Side-chain edits in a minibinder for a SnoaL-like domain-containing protein

A tyrosine stands out on one strand of our target, offering a binder both an aromatic ring and a backbone available for hydrogen bonding. The target is a SnoaL-like domain-containing protein, and beyond that tyrosine lies a hydrophobic surface of strands and helices, bordered by acidic loops.

Here is the target sequence: MVAEKNLDQLHTIVHPDAVFRSPMSISAYATAPALILALSTVIQVFENFTYHRQLASDDGLNLMLEFSANVGDKQLKGIDLIRFNDEGRIVDFEVMVRPLSGLQALGAEMGRRLAEAMPAFKVKG

And here is the starting minibinder, 64 residues long: SYENATVSDVNSMKNLFQIIQLVYFRETYRRLRRAREQGASEEEIRKAKELAEIAERKLERLLQ

This is the structural model for those sequences.
Amino acid sequence: MVAEKNLDQLHTIVHPDAVFRSPMSISAYATAPALILALSTVIQVFENFTYHRQLASDDGLNLMLEFSANVGDKQLKGIDLIRFNDEGRIVDFEVMVRPLSGLQALGAEMGRRLAEAMPAFKVKG
Amino acid sequence: SYENATVSDVNSMKNLFQIIQLVYFRETYRRLRRAREQGASEEEIRKAKELAEIAERKLERLLQ
Repeated sequence: MVAEKNLDQLHTIVHPDAVFRSPMSISAYATAPALILALSTVIQVFENFTYHRQLASDDGLNLMLEFSANVGDKQLKGIDLIRFNDEGRIVDFEVMVRPLSGLQALGAEMGRRLAEAMPAFKVKG
Repeated sequence: SYENATVSDVNSMKNLFQIIQLVYFRETYRRLRRAREQGASEEEIRKAKELAEIAERKLERLLQ
């Protein structure tokens, strides 16, 4: 049910020009397909994924969602910084992760799974 | 109901996009409530209400 509706509904949630900012690279990835691919992949990598603190800017258009998870035997914590436009679509999704060993494990698994697809989305310059 | 979701309610959901939309709806609703309580202009309240209504409908579609 939910999987069959995801593609149609995701276009109403994610702005076509959305940017994904990986914790492994200062350069971002454009567009909505890159963001959707990254998020769809990371949910397969994380174990014991749990949200903790949730904060918002006064205008409600920027969210911070703190999380914890495991990648294999490495434990990590991170934050998702998410910005919405006036139509309620995601325009910017940034992830930060600690500690270094957790980030390295996450980066290795994500890199292995996305090596062929993600480079084409990388923002140049 | 969703405007009062707790962290526990959020963690009971299984879909990342549902969680993001739930939190977003909750925060747009809180913004609307603050605008009304603080006596914001009719235009500011109308815009805040429109954002909260859009967020609610998108969340409802995701939960179907």

All structures and binding changes here are computed predictions rather than experimental observations.

The binder lays its second helix across the site, with the first helix near target Tyr51 and the third near target Thr12 and Asp86. We compare each candidate with the baseline, meaning the best design so far.

We begin with N11M in the first helix, which ranks about level with the baseline. Binder Asn11 rests against target Tyr51 and hydrogen-bonds to its backbone. Methionine instead meets target Ile43 and Phe49, while binder Met13 gains contacts nearby. The added hydrophobic packing may offset the lost bond, and we keep asparagine.

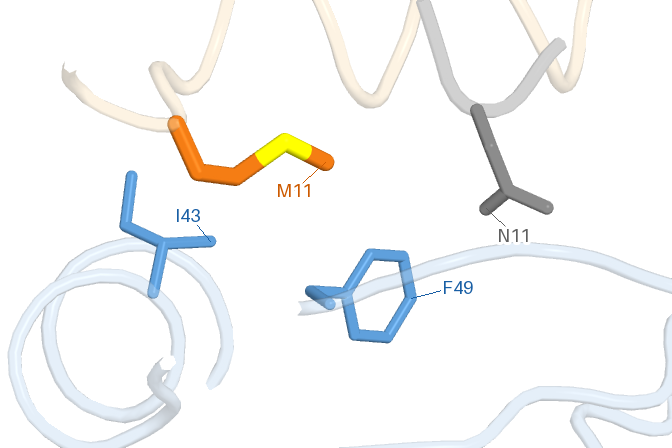
N11M beside target Ile43 and Phe49, with the old binder laid onto the new pose, the old side chain gray, the new one orange and target residues blue. These views use one predicted model apiece and draw its polar contacts as dashes; some don't hold up in repeat predictions, and the text doesn't count them.

With I20W, in the second helix, predicted binding is essentially unchanged. Binder Ile20 sits among target Ile82, Phe84 and Phe93. Tryptophan gives up Phe84, reaches target Leu39 and Ile90, and hydrogen-bonds to Tyr51, but binder Leu16 loses its contact with Leu39. Making room for so large a ring may cost as much as it earns. Isoleucine stays.

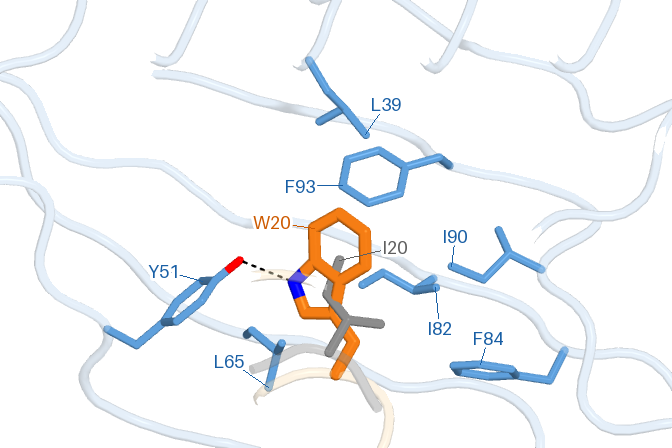
I20W among target Leu39, Tyr51, Ile82, Phe84, Ile90 and Phe93.

The candidate carrying Q18F ranks about the same as the baseline. Neither glutamine nor phenylalanine makes lasting contact with the target from this second-helix position. Elsewhere, binder Asp9 and Val10 gain contacts while Asn11 leaves target Tyr51, a rearrangement with no apparent net benefit. We set the edit aside.

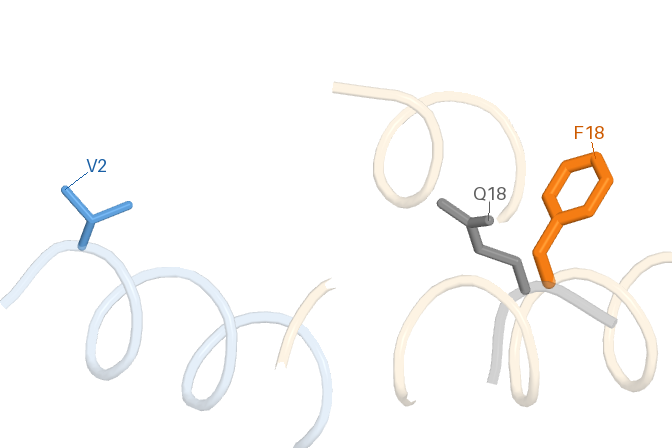
Q18F shown with target Val2.

E27D is expected to reduce affinity sharply. Binder Glu27, on the second helix, lies against target Ala56 and Leu63, and with aspartate the binder can no longer be placed reliably. The charge is the same, so a plausible explanation is length: glutamate's extra methylene may supply nonpolar contact while holding the carboxylate farther out. We retain glutamate.

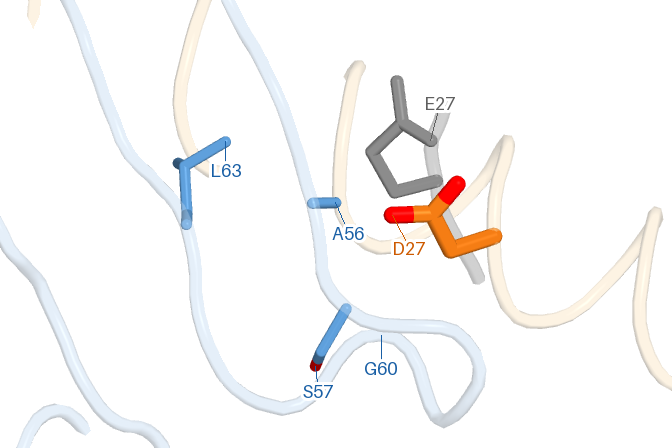
E27D near target Ala56, Ser57, Gly60 and Leu63.

One turn back along the helix, V23S ranks far lower. Binder Val23 nestles against target Leu63 and Leu65, whereas the serine candidate has no dependable modelled position. A small polar side chain probably leaves those leucines poorly covered and finds no partner for its hydroxyl. The baseline stands.

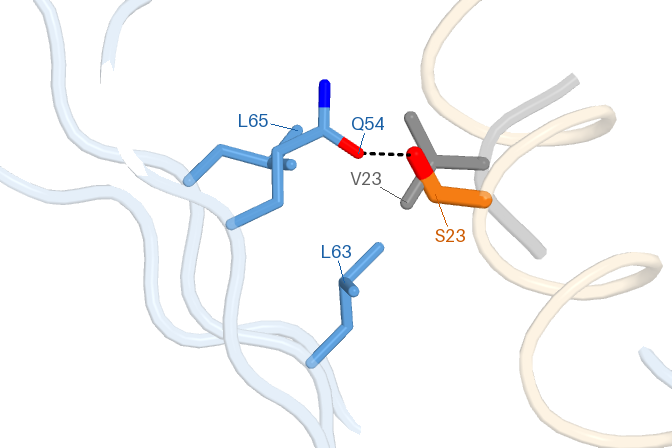
V23S alongside target Gln54, Leu63 and Leu65.

Next door, Y24S makes predicted binding weaker. The ring of binder Tyr24 lies against target Phe84 and Gly88, where the absence of a glycine side chain allows a close approach. With serine the arrangement of the complex is uncertain, so we can only infer that losing the ring is the cost. This edit is dropped.

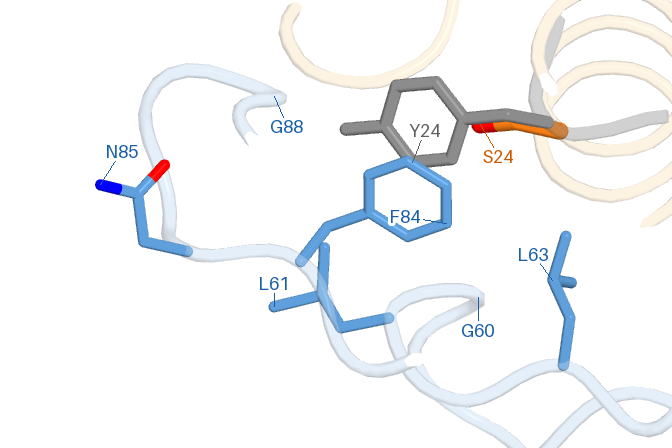
Y24S with target Leu61, Leu63, Phe84 and Gly88.

I20F ranks higher than the baseline. Like isoleucine, binder Phe20 touches target Ile82 and Phe93, and although it leaves Phe84, it extends to Leu39, Leu65 and Ile90. Phenylalanine seems to fill this hydrophobic pocket more fully than isoleucine while fitting more easily than tryptophan. This candidate becomes the baseline.

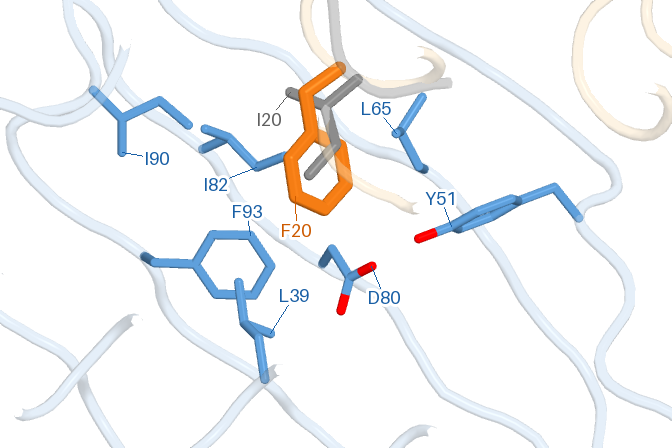
I20F surrounded by target Leu39, Leu65, Ile82, Ile90 and Phe93.

In the third helix, R61T is expected to reduce affinity. Binder Arg61 only grazes target Gln9, and threonine actually settles against it, so the local contacts do not explain the result. Farther away, binder Asn11 loses target Tyr51 and binder Leu16 loses target Ile43, although binder Met13 gains packing. Arginine remains.

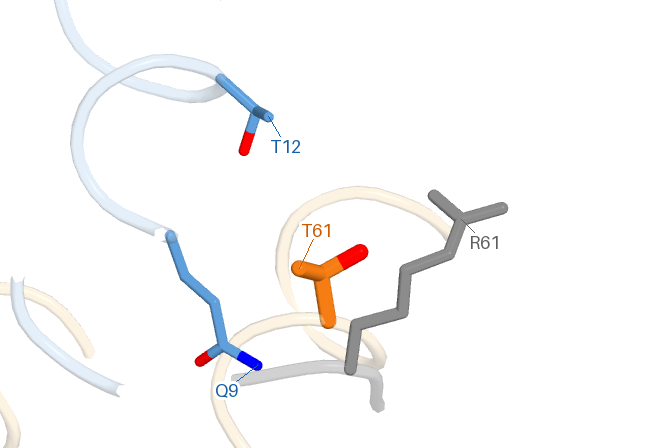
R61T next to target Gln9 and Thr12.

Predicted binding is much weaker with R26N. Binder Arg26 reaches from the second helix to hydrogen-bond with target Gln54, while asparagine makes no persistent contact. Binder Asn11 also lets go of target Tyr51. Asparagine is a capable hydrogen-bond donor, but it is probably too short to span this gap, and we keep arginine.

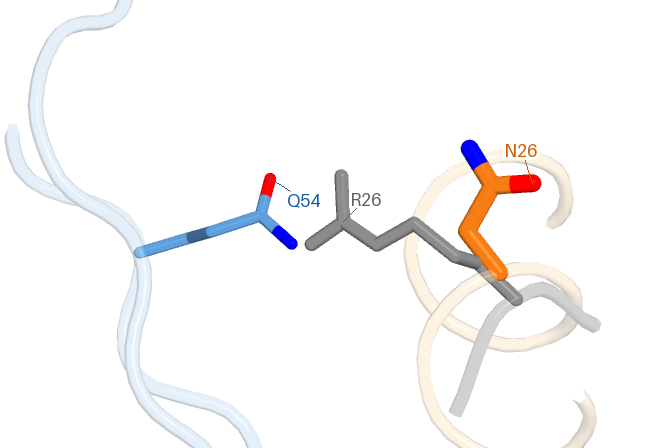
R26N and target Gln54.

Y24F is expected to enhance affinity greatly. Binder Phe24 preserves the contacts with target Phe84 and Gly88 and adds Leu61. Meanwhile binder Met13 gains packing and Asn11 parts from target Tyr51. Only a hydroxyl has been removed, which suggests that this spot welcomes the ring but penalizes burial of a polar group. We carry Phe24 forward together with Phe20.

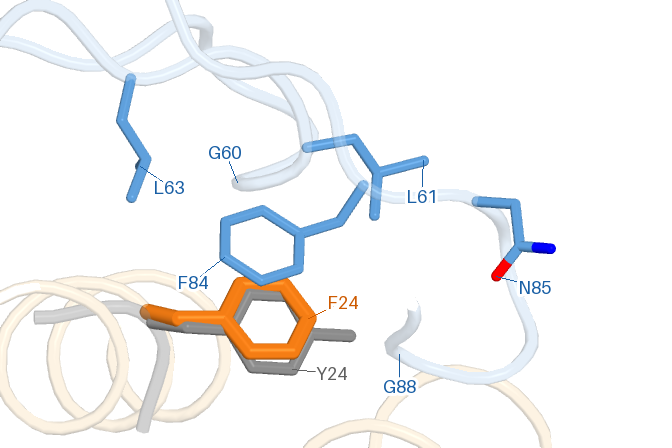
Y24F amid target Leu61, Leu63, Phe84 and Gly88.

Against this new baseline, Q21W ranks much lower. Binder Gln21 touches target Ile13, and tryptophan adds Phe84 and Ile90. However, binder Lys58 loses its hydrogen bonds to the backbone of target Glu87 and Gly88. The bulky ring may disturb the seating of the third helix, a reminder that added contact in one place can carry a price in another. Glutamine stays.

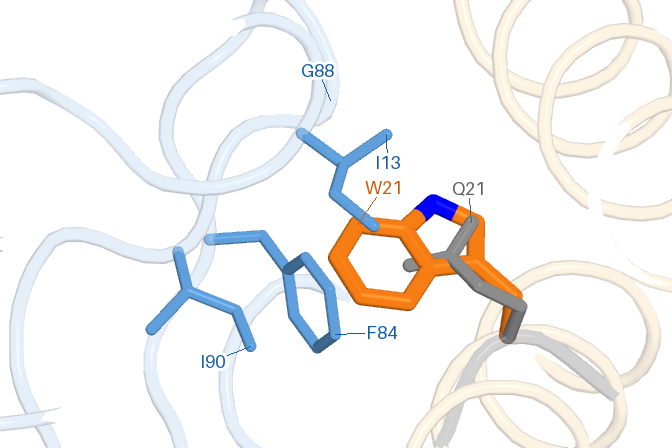
Q21W with target Ile13, Phe84, Gly88 and Ile90.

Back in the first helix, S8E gives stronger predicted binding. Binder Ser8 shares a backbone-to-backbone hydrogen bond with target Tyr51, whereas glutamate has no stable target contact. Around it, binder Val7 now meets target His52, binder Asn11 regains its packing and hydrogen bond with Tyr51, and binder Met13 loses its contacts. The benefit may therefore be indirect, through a shift in how this helix sits. Glu8 joins the baseline.

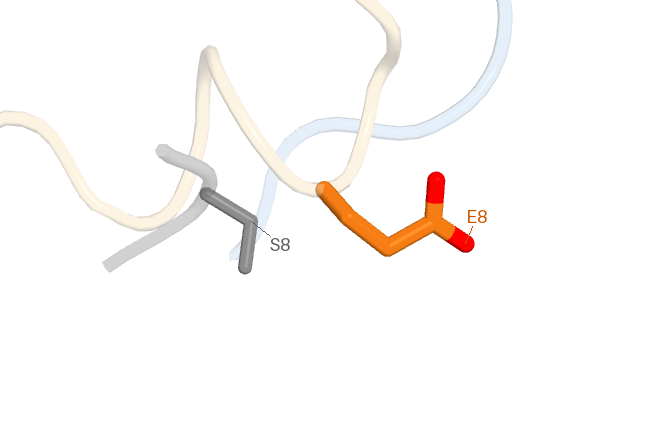
S8E with the old binder laid onto the new pose and no target residue close enough to draw.

F24I weakens predicted binding substantially. Binder Phe24 spans target Leu61, Phe84 and Gly88, but the isoleucine candidate yields no trustworthy placement. Being hydrophobic is apparently not enough here. Taken with serine and tyrosine, the result points to a preference for a flat, nonpolar ring, and we hold on to phenylalanine.

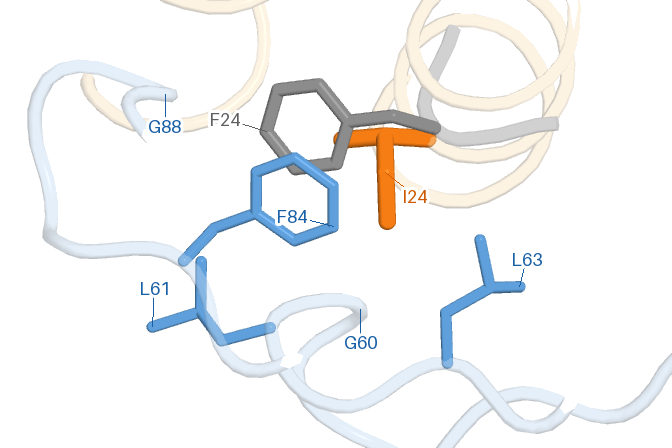
F24I beside target Gly60, Leu61, Leu63, Phe84 and Gly88.

The candidate with F20I, which restores the starting residue, ranks lower. Isoleucine still touches target Ile82 and Phe93 but falls short of Leu39 and Leu65, and binder Val7, Leu16 and Phe17 also lose some packing. This supports the idea that phenylalanine fills the pocket better, even with the other edits in place. Phe20 is retained.

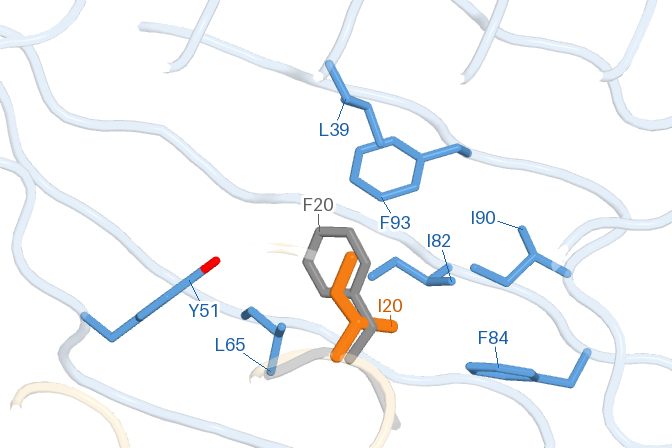
F20I among target Leu39, Leu65, Ile82 and Phe93.

K58H is expected to leave affinity about where it is. Binder Lys58 hydrogen-bonds to the backbone of target Thr12, Glu87 and Gly88, but sits near the like charge of target Arg89. Histidine keeps the Gly88 bond and the packing against target Thr12 and Ile13. Being mostly neutral, it may make up for the lost bonds by easing repulsion. The baseline keeps lysine.

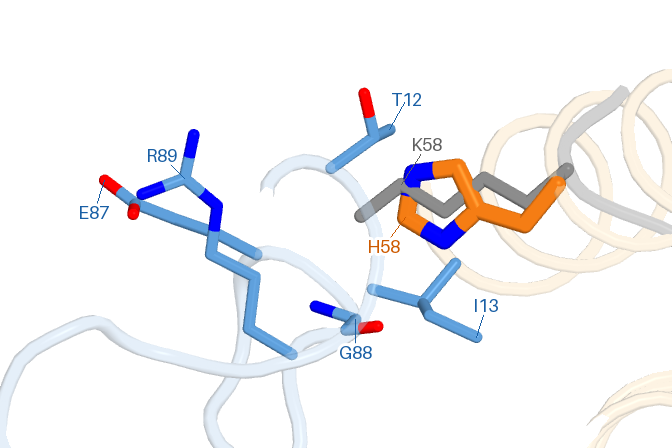
K58H near target Thr12, Ile13, Glu87, Gly88 and Arg89.

With L51Q, also in the third helix, predicted binding is weaker. Binder Leu51 leans on target Asp86, and glutamine keeps that contact while adding a hydrogen bond to its backbone. Yet binder Leu16 loses target Phe49 and Tyr51. A bond that competes with water may be worth less than the packing lost elsewhere, and we stay with leucine.

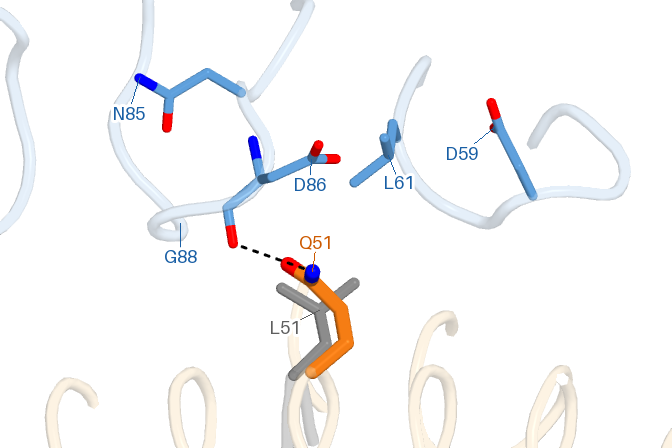
L51Q with target Asp59, Leu61, Asn85, Asp86 and Gly88.

The best design overall combines S8E, I20F and Y24F. It ranks far higher than the start, and its interface is predicted with confidence.

Its sequence is: SYENATVEDVNSMKNLFQIFQLVFFRETYRRLRRAREQGASEEEIRKAKELAEIAERKLERLLQ

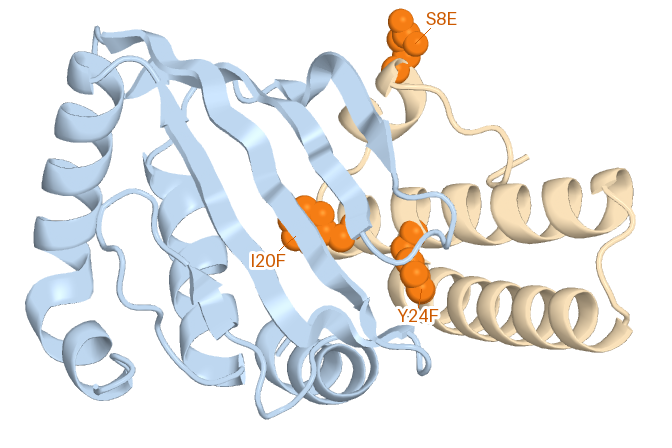
The whole final complex, with the target pale blue, the binder pale orange and the side chains changed by S8E, I20F and Y24F as orange spheres.

So what does this target want from a binder? The predictions favor an interface carried by the second helix, with Phe20 in the pocket formed by target Leu39, Leu65, Ile82 and Phe93, and Phe24 against target Leu61, Phe84 and Gly88. Between them, they favor a nonpolar Val23 on target Leu63 and Leu65. Binder Leu16, Phe17 and Ile19 extend this hydrophobic face in the model, though no candidate tests them.

Around that core, the predictions favor long side chains, with binder Arg26 reaching target Gln54 and binder Glu27 lying along target Ala56 and Leu63. In the first helix they prefer Glu8, which accompanies contacts by its neighbors with target Tyr51 and His52. In the third they prefer Leu51 and Arg61, and accept either lysine or histidine at position 58.

They argue against shortening binder positions 26 and 27, putting a polar residue at 23 or 51, crowding 21 with tryptophan, and either removing the ring at 24 or adding a hydroxyl to it. At position 20 they favor phenylalanine over both the smaller isoleucine and the larger tryptophan, which suggests choosing a side chain to match the shape of its pocket.